Researcher: The target is an archaeal peptidase S24/S26A/S26B/S26C domain-containing protein.

Target sequence: MDSRFLDIRVKGDSMWPTLEDGSVVRFERISGTALQINQIVLCNHPLRAKFLVIKRISSIDDKTAFLVGDNPDPTASEDSHNFGRVEIKNILACMIEN

Starting minibinder: SIIEYFTRLLEYLVKNGSEKAFKIVKEFFQENIIEAAEILEEVERRLSSPELLRRLEEYREALAPEVQ

Here is the predicted structure of the unmutated complex.
């Protein structure tokens, strides 16, 4: 198995119903592949050191992305509505389809 | 190095089983998610037995870090 893969256990409901709490999902590390709208990504939280989050790319340009949780409940987690756009360098991996 | 230490510890865990080694590796993986991927890949490269590779995949799931 290539070091580009990360298996992650989902904690919480931020991506519900797309990703359920406790499920294990696979990400592939970014290695030059262009990021796209609607991809689910693993990224550094812009305001908390050593803290990763799972979010969906809602919009993206060549420098930043607007990241959102899938859960329709706005209190399910914080996302770019709270912490703003995230620099592309902080997007570390993209979920691959099971 | 830290990476080599945990690579050897995970290899030991896969070969021998160990509740103590599992807890130590799991705690490290939770705080060092990117390094965890490097360690898993390196152990995969070091193992040649299909049975040990199957055990590694079971541990990969059991050791998966939690992310919000």
């Amino acid at each position: 198995m290539d070091s580009r893969f990360l298996d992650i256990r989902v904690k919480g409901d931020s991506m519900w119903p797309t990703l359920e709490d406790g499920s294990v999902v696979r990400f592939e590390r970014i290695s030059g592949t262009a990021l796209q709208i609607n991809q689910i990504v693993l990224c550094n939280h812009p305001l908390r050191a050593k803290f990763l989050v799972i979010k969906r790319i809602s919009s993206i340009d060549d420098k930043t992305a607007f990241l959102v949780g899938d859960n329709p409940d706005p209190t399910a987690s914080e996302d770019s509505h709270n912490f703003g756009r995230v620099e592309i360098k902080n997007i570390l991996a993209c979920m691959i389809e099971n | 190095s830290i990476i080599e230490y945990f690579t050897r510890l995970l290899e030991y865990l896969v070969k021998n089983g160990s509740e103590k080694a599992f807890k130590i590796v799991k705690e490290f993986f939770q705080e060092n998610i990117i390094e965890a991927a490097e360690i898993l890949e390196e152990v995969e490269r070091r193992l040649s037995s299909p049975e040990l590779l199957r055990r590694l995949e079971e541990y990969r799931e059991a050791l998966a870090p939690e992310v919000q």

Modeller: All structures and binding effects here come from computed predictions, not laboratory measurements.

Researcher: E44K with R60P in the binder: good idea or bad idea for binding?

Modeller: Bad idea; predicted binding drops sharply. In helix 3, K44 reaches target M1, where E44 had no steady partner. In helix 4, R60 lay against target D7, which P60 only grazes. Proline may also distort the helix, though the mutations aren't separated. The starting design remains the parent, the best design so far.

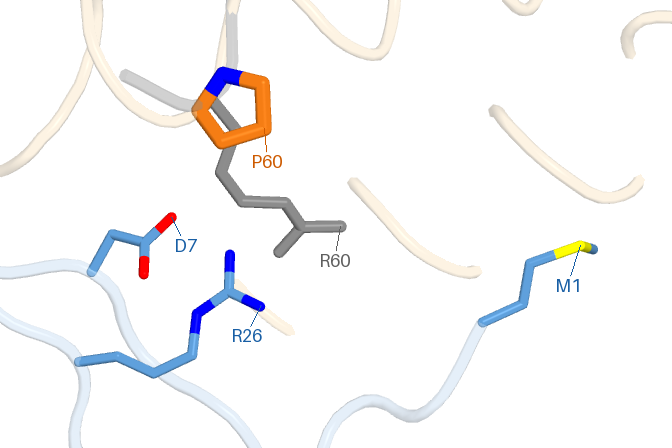
R60P near target M1, D7 and R26, with the old side chain gray, the new one orange and target residues blue. Here and below, any dashes link polar atoms that lie close in one sampled model; the description keeps to bonds found in a majority of the models.

Researcher: Does the E31Y, I33V mutant show enhanced affinity over the parent?

Modeller: No, predicted affinity is comparable, so neither is kept. In helix 2, E31 only brushes target K50, and Y31 finds no lasting contact. In helix 3, V33 rests on target L52 as isoleucine did, so the smaller hydrophobic side chain seems sufficient.

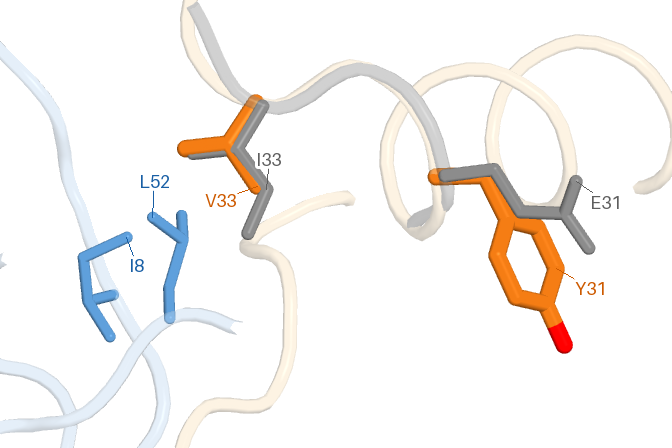
I33V and E31Y, with target I8 and L52.

Researcher: If V67R went into the binder, would the complex be more or less stable?

Modeller: Far less stable, the prediction says. V67, in the binder's tail, nestles among target I8, L42, L52, V53 and I54, while its backbone hydrogen-bonds to those of target R9 and K11. The mutant can't be placed reliably, probably because a long, charged side chain is ill-suited to that hydrophobic pocket.

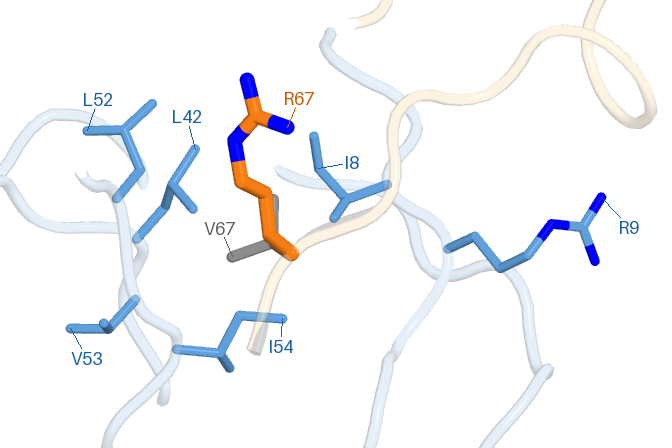
V67R among target I8, R9, L42, L52, V53 and I54.

Researcher: Does the binder bind the target better with V67I?

Modeller: No, it is predicted to bind worse, so valine stays. Isoleucine keeps the same pocket neighbours and backbone hydrogen bonds, so the contacts don't explain the loss. Its extra carbon may crowd a snug site.

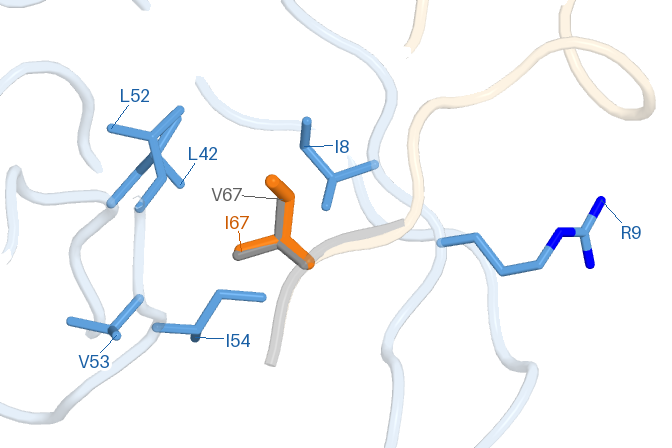
V67I among target I8, R9, L42, L52, V53 and I54.

Researcher: I33M with E66P: good idea or bad idea?

Modeller: Bad idea; modelled binding falls steeply. In the parent, I33 touches target L52, and the tail's E66 lies against target R9 and K11, forming a salt bridge with the latter. The mutant has no dependable bound arrangement. Proline removes the charge and could bend the tail, but methionine may share the blame.

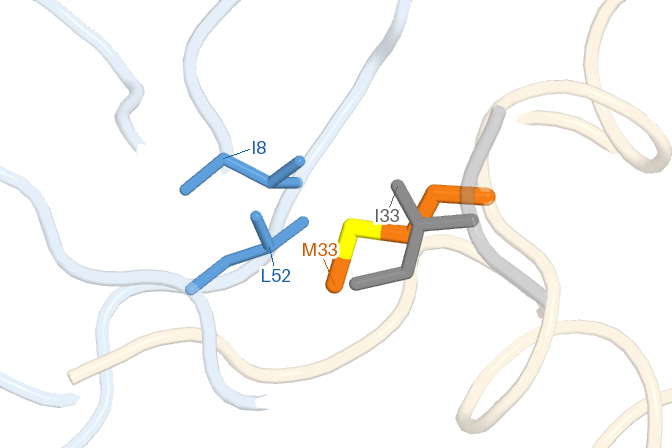
I33M beside target I8 and L52.

Researcher: Does E31D with P65Q enhance affinity?

Modeller: No, predicted affinity is greatly diminished. The parent's E31 hardly meets the target, whereas P65 forms a backbone hydrogen bond with target R9. How the mutant sits is uncertain. Proline's rigidity may hold the tail in shape for pairing, though P65Q isn't tested alone.

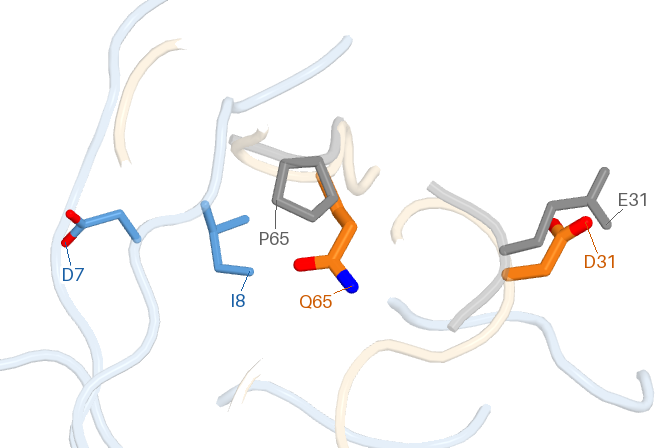
P65Q and E31D, with target D7 and I8.

Researcher: Would I34F make the complex more or less stable?

Modeller: More stable, as modelled, and this mutant becomes the parent. From helix 3, I34 scarcely reaches target L6, R29 and L92, while F34 presses against them all. The larger ring plausibly fills the space between the leucines and the arginine. Nearby, binder I33 gains target L6, and binder A64 shifts from target D7 and I8 to V24.

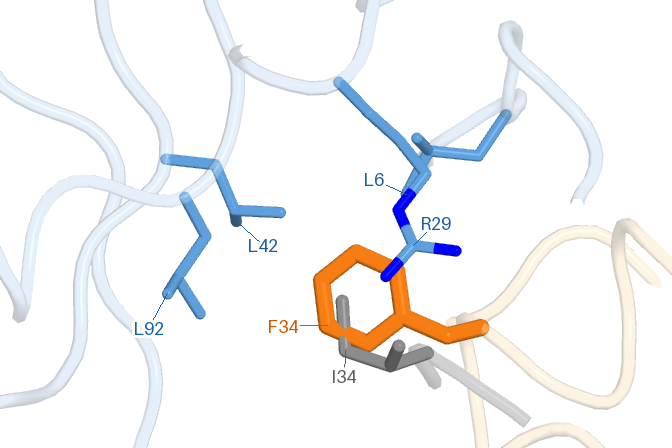
I34F with target L6, R29, L42 and L92.

Researcher: Does the binder bind better with K23E?

Modeller: No, predicted binding is about the same, and the parent stays. Neither lysine nor glutamate at this helix 2 position holds a contact with the target, which probably explains why reversing the charge matters so little.

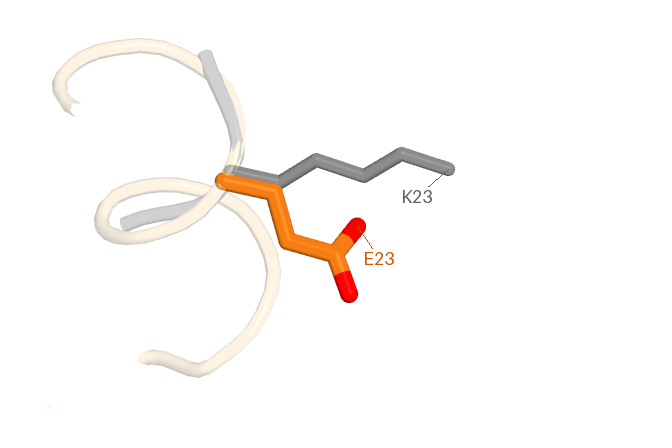
K23E, with no target residue close enough to draw.

Researcher: K23E together with E61V: good idea or bad idea?

Modeller: Good idea; predicted affinity rises, and both are carried forward. Position 23 still has no steady contact, and K23E alone was neutral, which points to E61V. In helix 4, either residue at 61 hydrogen-bonds to target R9 through its backbone, so that doesn't explain the gain. It may be indirect: binder I33 and A64 now reach target I8, while I33 leaves target L6.

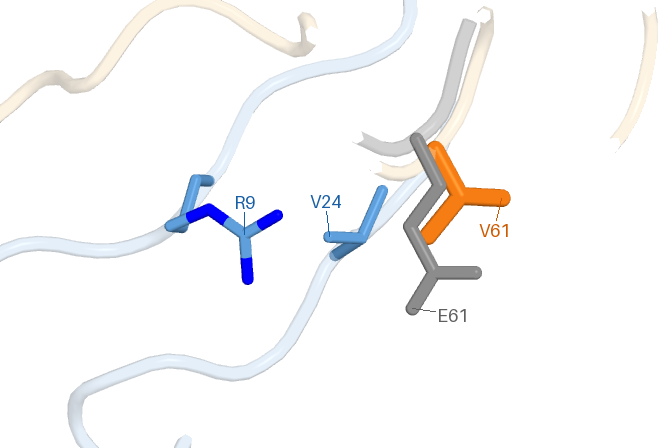
E61V near target R9 and V24.

Researcher: Does the A37S, V61E mutant show enhanced affinity over this parent?

Modeller: No, computed affinity is diminished. In helix 3, A37 lightly touches target S3, F5 and L6, and S37 adds hydrogen bonds to the backbone of S3 and F5. E61 keeps the bond to target R9, but binder A64 loses target I8. Giving up V61 may outweigh anything serine offers; serine's own effect is unresolved.

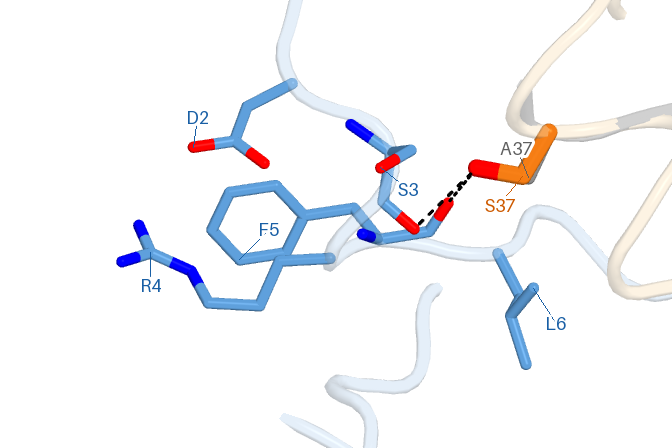
A37S beside target D2, S3, R4, F5 and L6.

Researcher: With F34E, would the complex be more or less stable?

Modeller: Less stable, by prediction. Glutamate forms a salt bridge with target R29 but gives up the ring's packing against target L6, R29 and L92. Covering this largely hydrophobic patch appears to be worth more than pairing with its charge.

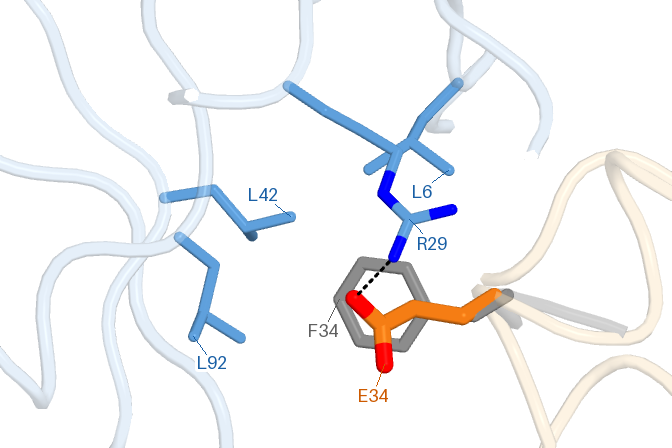
F34E with target L6, R29, L42 and L92.

Researcher: Does the binder bind better with E44Q and R45K?

Modeller: Yes, predicted binding is better, and both helix 3 mutations join the parent. E44 had no steady contact, whereas Q44 hydrogen-bonds to the backbone of target M1. Its amide can donate a hydrogen bond, which a carboxylate cannot. Position 45 stays disengaged, so Q44 is the likelier contributor, though it isn't isolated. Binder A37, R60 and P65 also settle against target S3, M1 and I8, respectively, while binder I33 leaves I8.

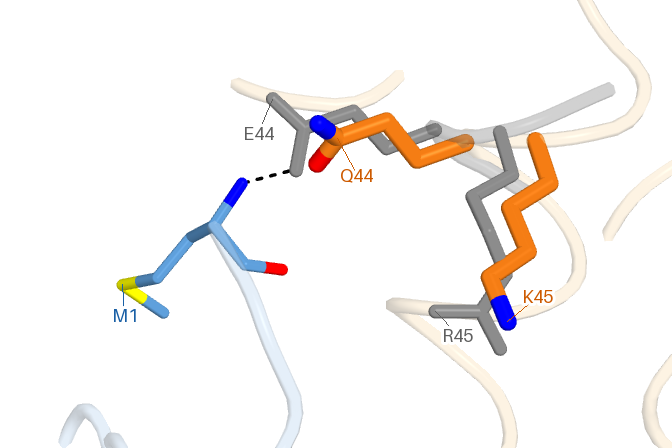
E44Q and R45K, with target M1.

Researcher: Q44L with Q68I: good idea or bad idea?

Modeller: Bad idea; predicted binding drops. Leucine's side chain cannot keep the hydrogen bond to target M1. At the tail's tip, I68 touches target K11 and pairs with the backbone of target I54, just as Q68 did. Binder P65 also loses target I8. The missing bond at 44 is a plausible cause, but I68 may contribute.

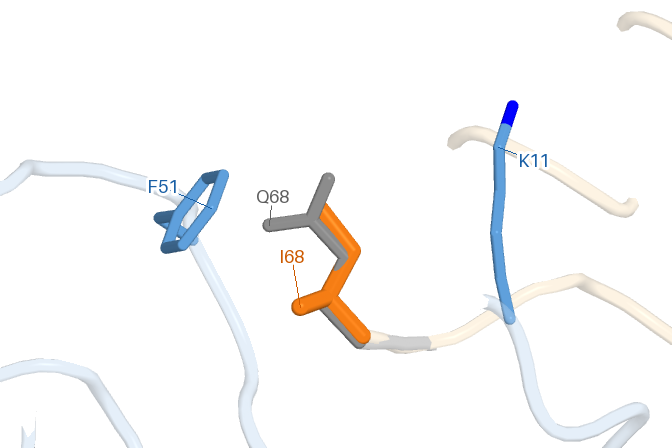
Q68I near target K11 and F51.

Researcher: Does F34W with V61E enhance affinity over the parent?

Modeller: No, it is predicted to be comparable, and neither is kept. W34 retains the phenylalanine's contacts and extends to target A93. E61 still bonds to target R9, while binder A64 loses target V24. The bigger ring might offset the loss of V61, but the pair can't establish that.

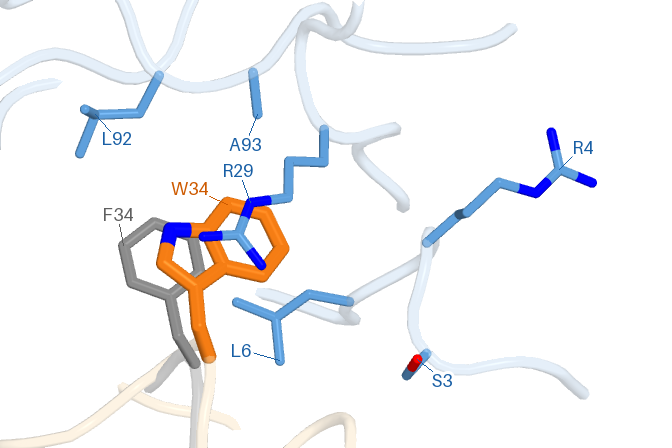
F34W with target S3, R4, L6, R29, L92 and A93.

Researcher: If E41H and Q44R went in, would the complex be more or less stable?

Modeller: Less stable in the prediction. In helix 3, E41 lies against target D2 and S3 and hydrogen-bonds to the serine's backbone and side chain. H41 bonds to the backbone of target M1 instead, touching M1 and D2, while R44 loses glutamine's hold on M1. The new bond apparently fails to make up for those lost.

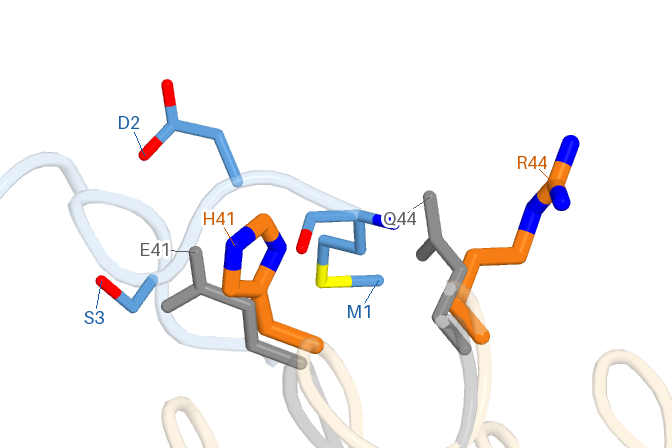
E41H and Q44R beside target M1, D2 and S3.

Researcher: Does the binder bind better with E41K?

Modeller: No, predicted binding is far worse. Lysine touches target M1 and S3 but loses the hydrogen bonds to S3. A positive charge might look attractive beside target D2, yet this site seems to need a hydrogen-bond acceptor, which lysine's side chain is not.

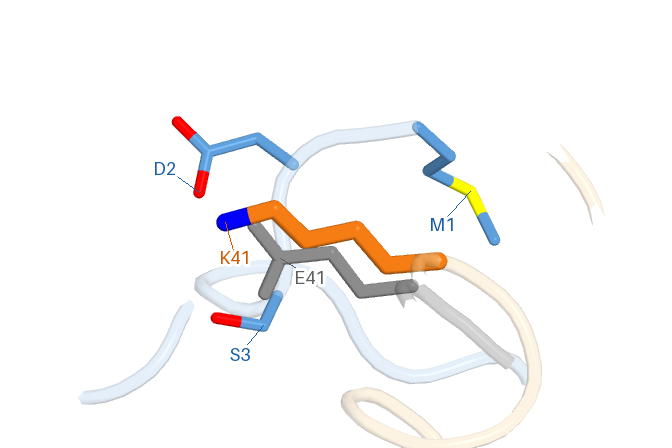
E41K beside target M1, D2 and S3.

Researcher: Q44H with R60F: good idea or bad idea?

Modeller: Bad idea; expected binding falls a long way. H44 only skims target M1, without glutamine's hydrogen bond. F60 keeps arginine's contact with M1 but loses target D7, where a positive side chain is probably a better match. Binder A64 and P65 also come away from target I8. Either mutation could be responsible.

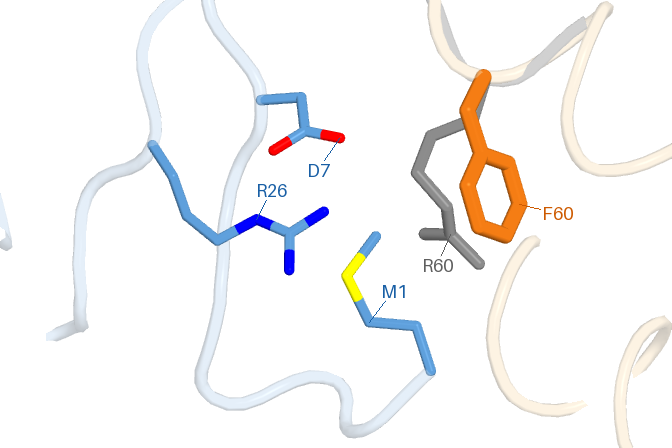
R60F near target M1, D7 and R26.

Researcher: Which design comes out best overall?

Modeller: The one carrying K23E, I34F, E44Q, R45K and E61V. It is predicted to bind far better than the start, with a confidently modelled interface.

Its sequence: SIIEYFTRLLEYLVKNGSEKAFEIVKEFFQENIFEAAEILEEVQKRLSSPELLRRLEEYRVALAPEVQ

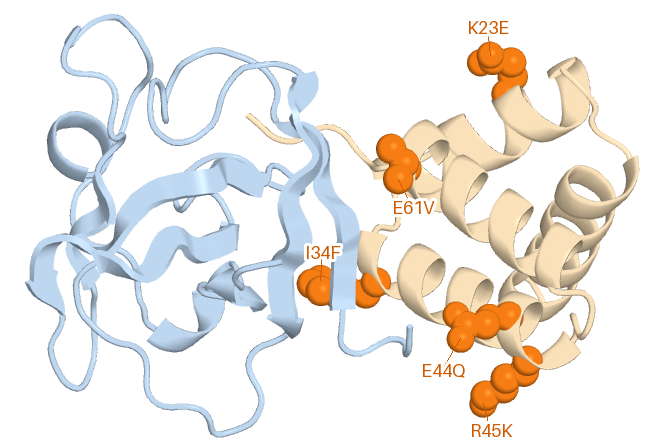
The final complex, with the target pale blue, the binder pale orange and side chains that differ from the start as orange spheres.

Researcher: What does this target want from a binder?

Modeller: The predictions favor a tail, binder residues 65 to 68, whose backbone pairs with target R9, K11 and I54, with valine at 67 in the hydrophobic pocket. Even isoleucine does worse there, and arginine far worse. Keeping P65, E66 and R60 looks prudent, though that evidence comes from double mutants. Valine appears preferable to glutamate at 61, for reasons the contacts leave unclear.

Along helix 3, they favor an aromatic ring at 34 over target L6, R29 and L92, glutamate at 41 to accept hydrogen bonds from target S3, and probably glutamine at 44 for the backbone of target M1. Binder position 23 tolerates either charge. They argue against lysine at 41, and against trading the ring at 34 for a salt bridge.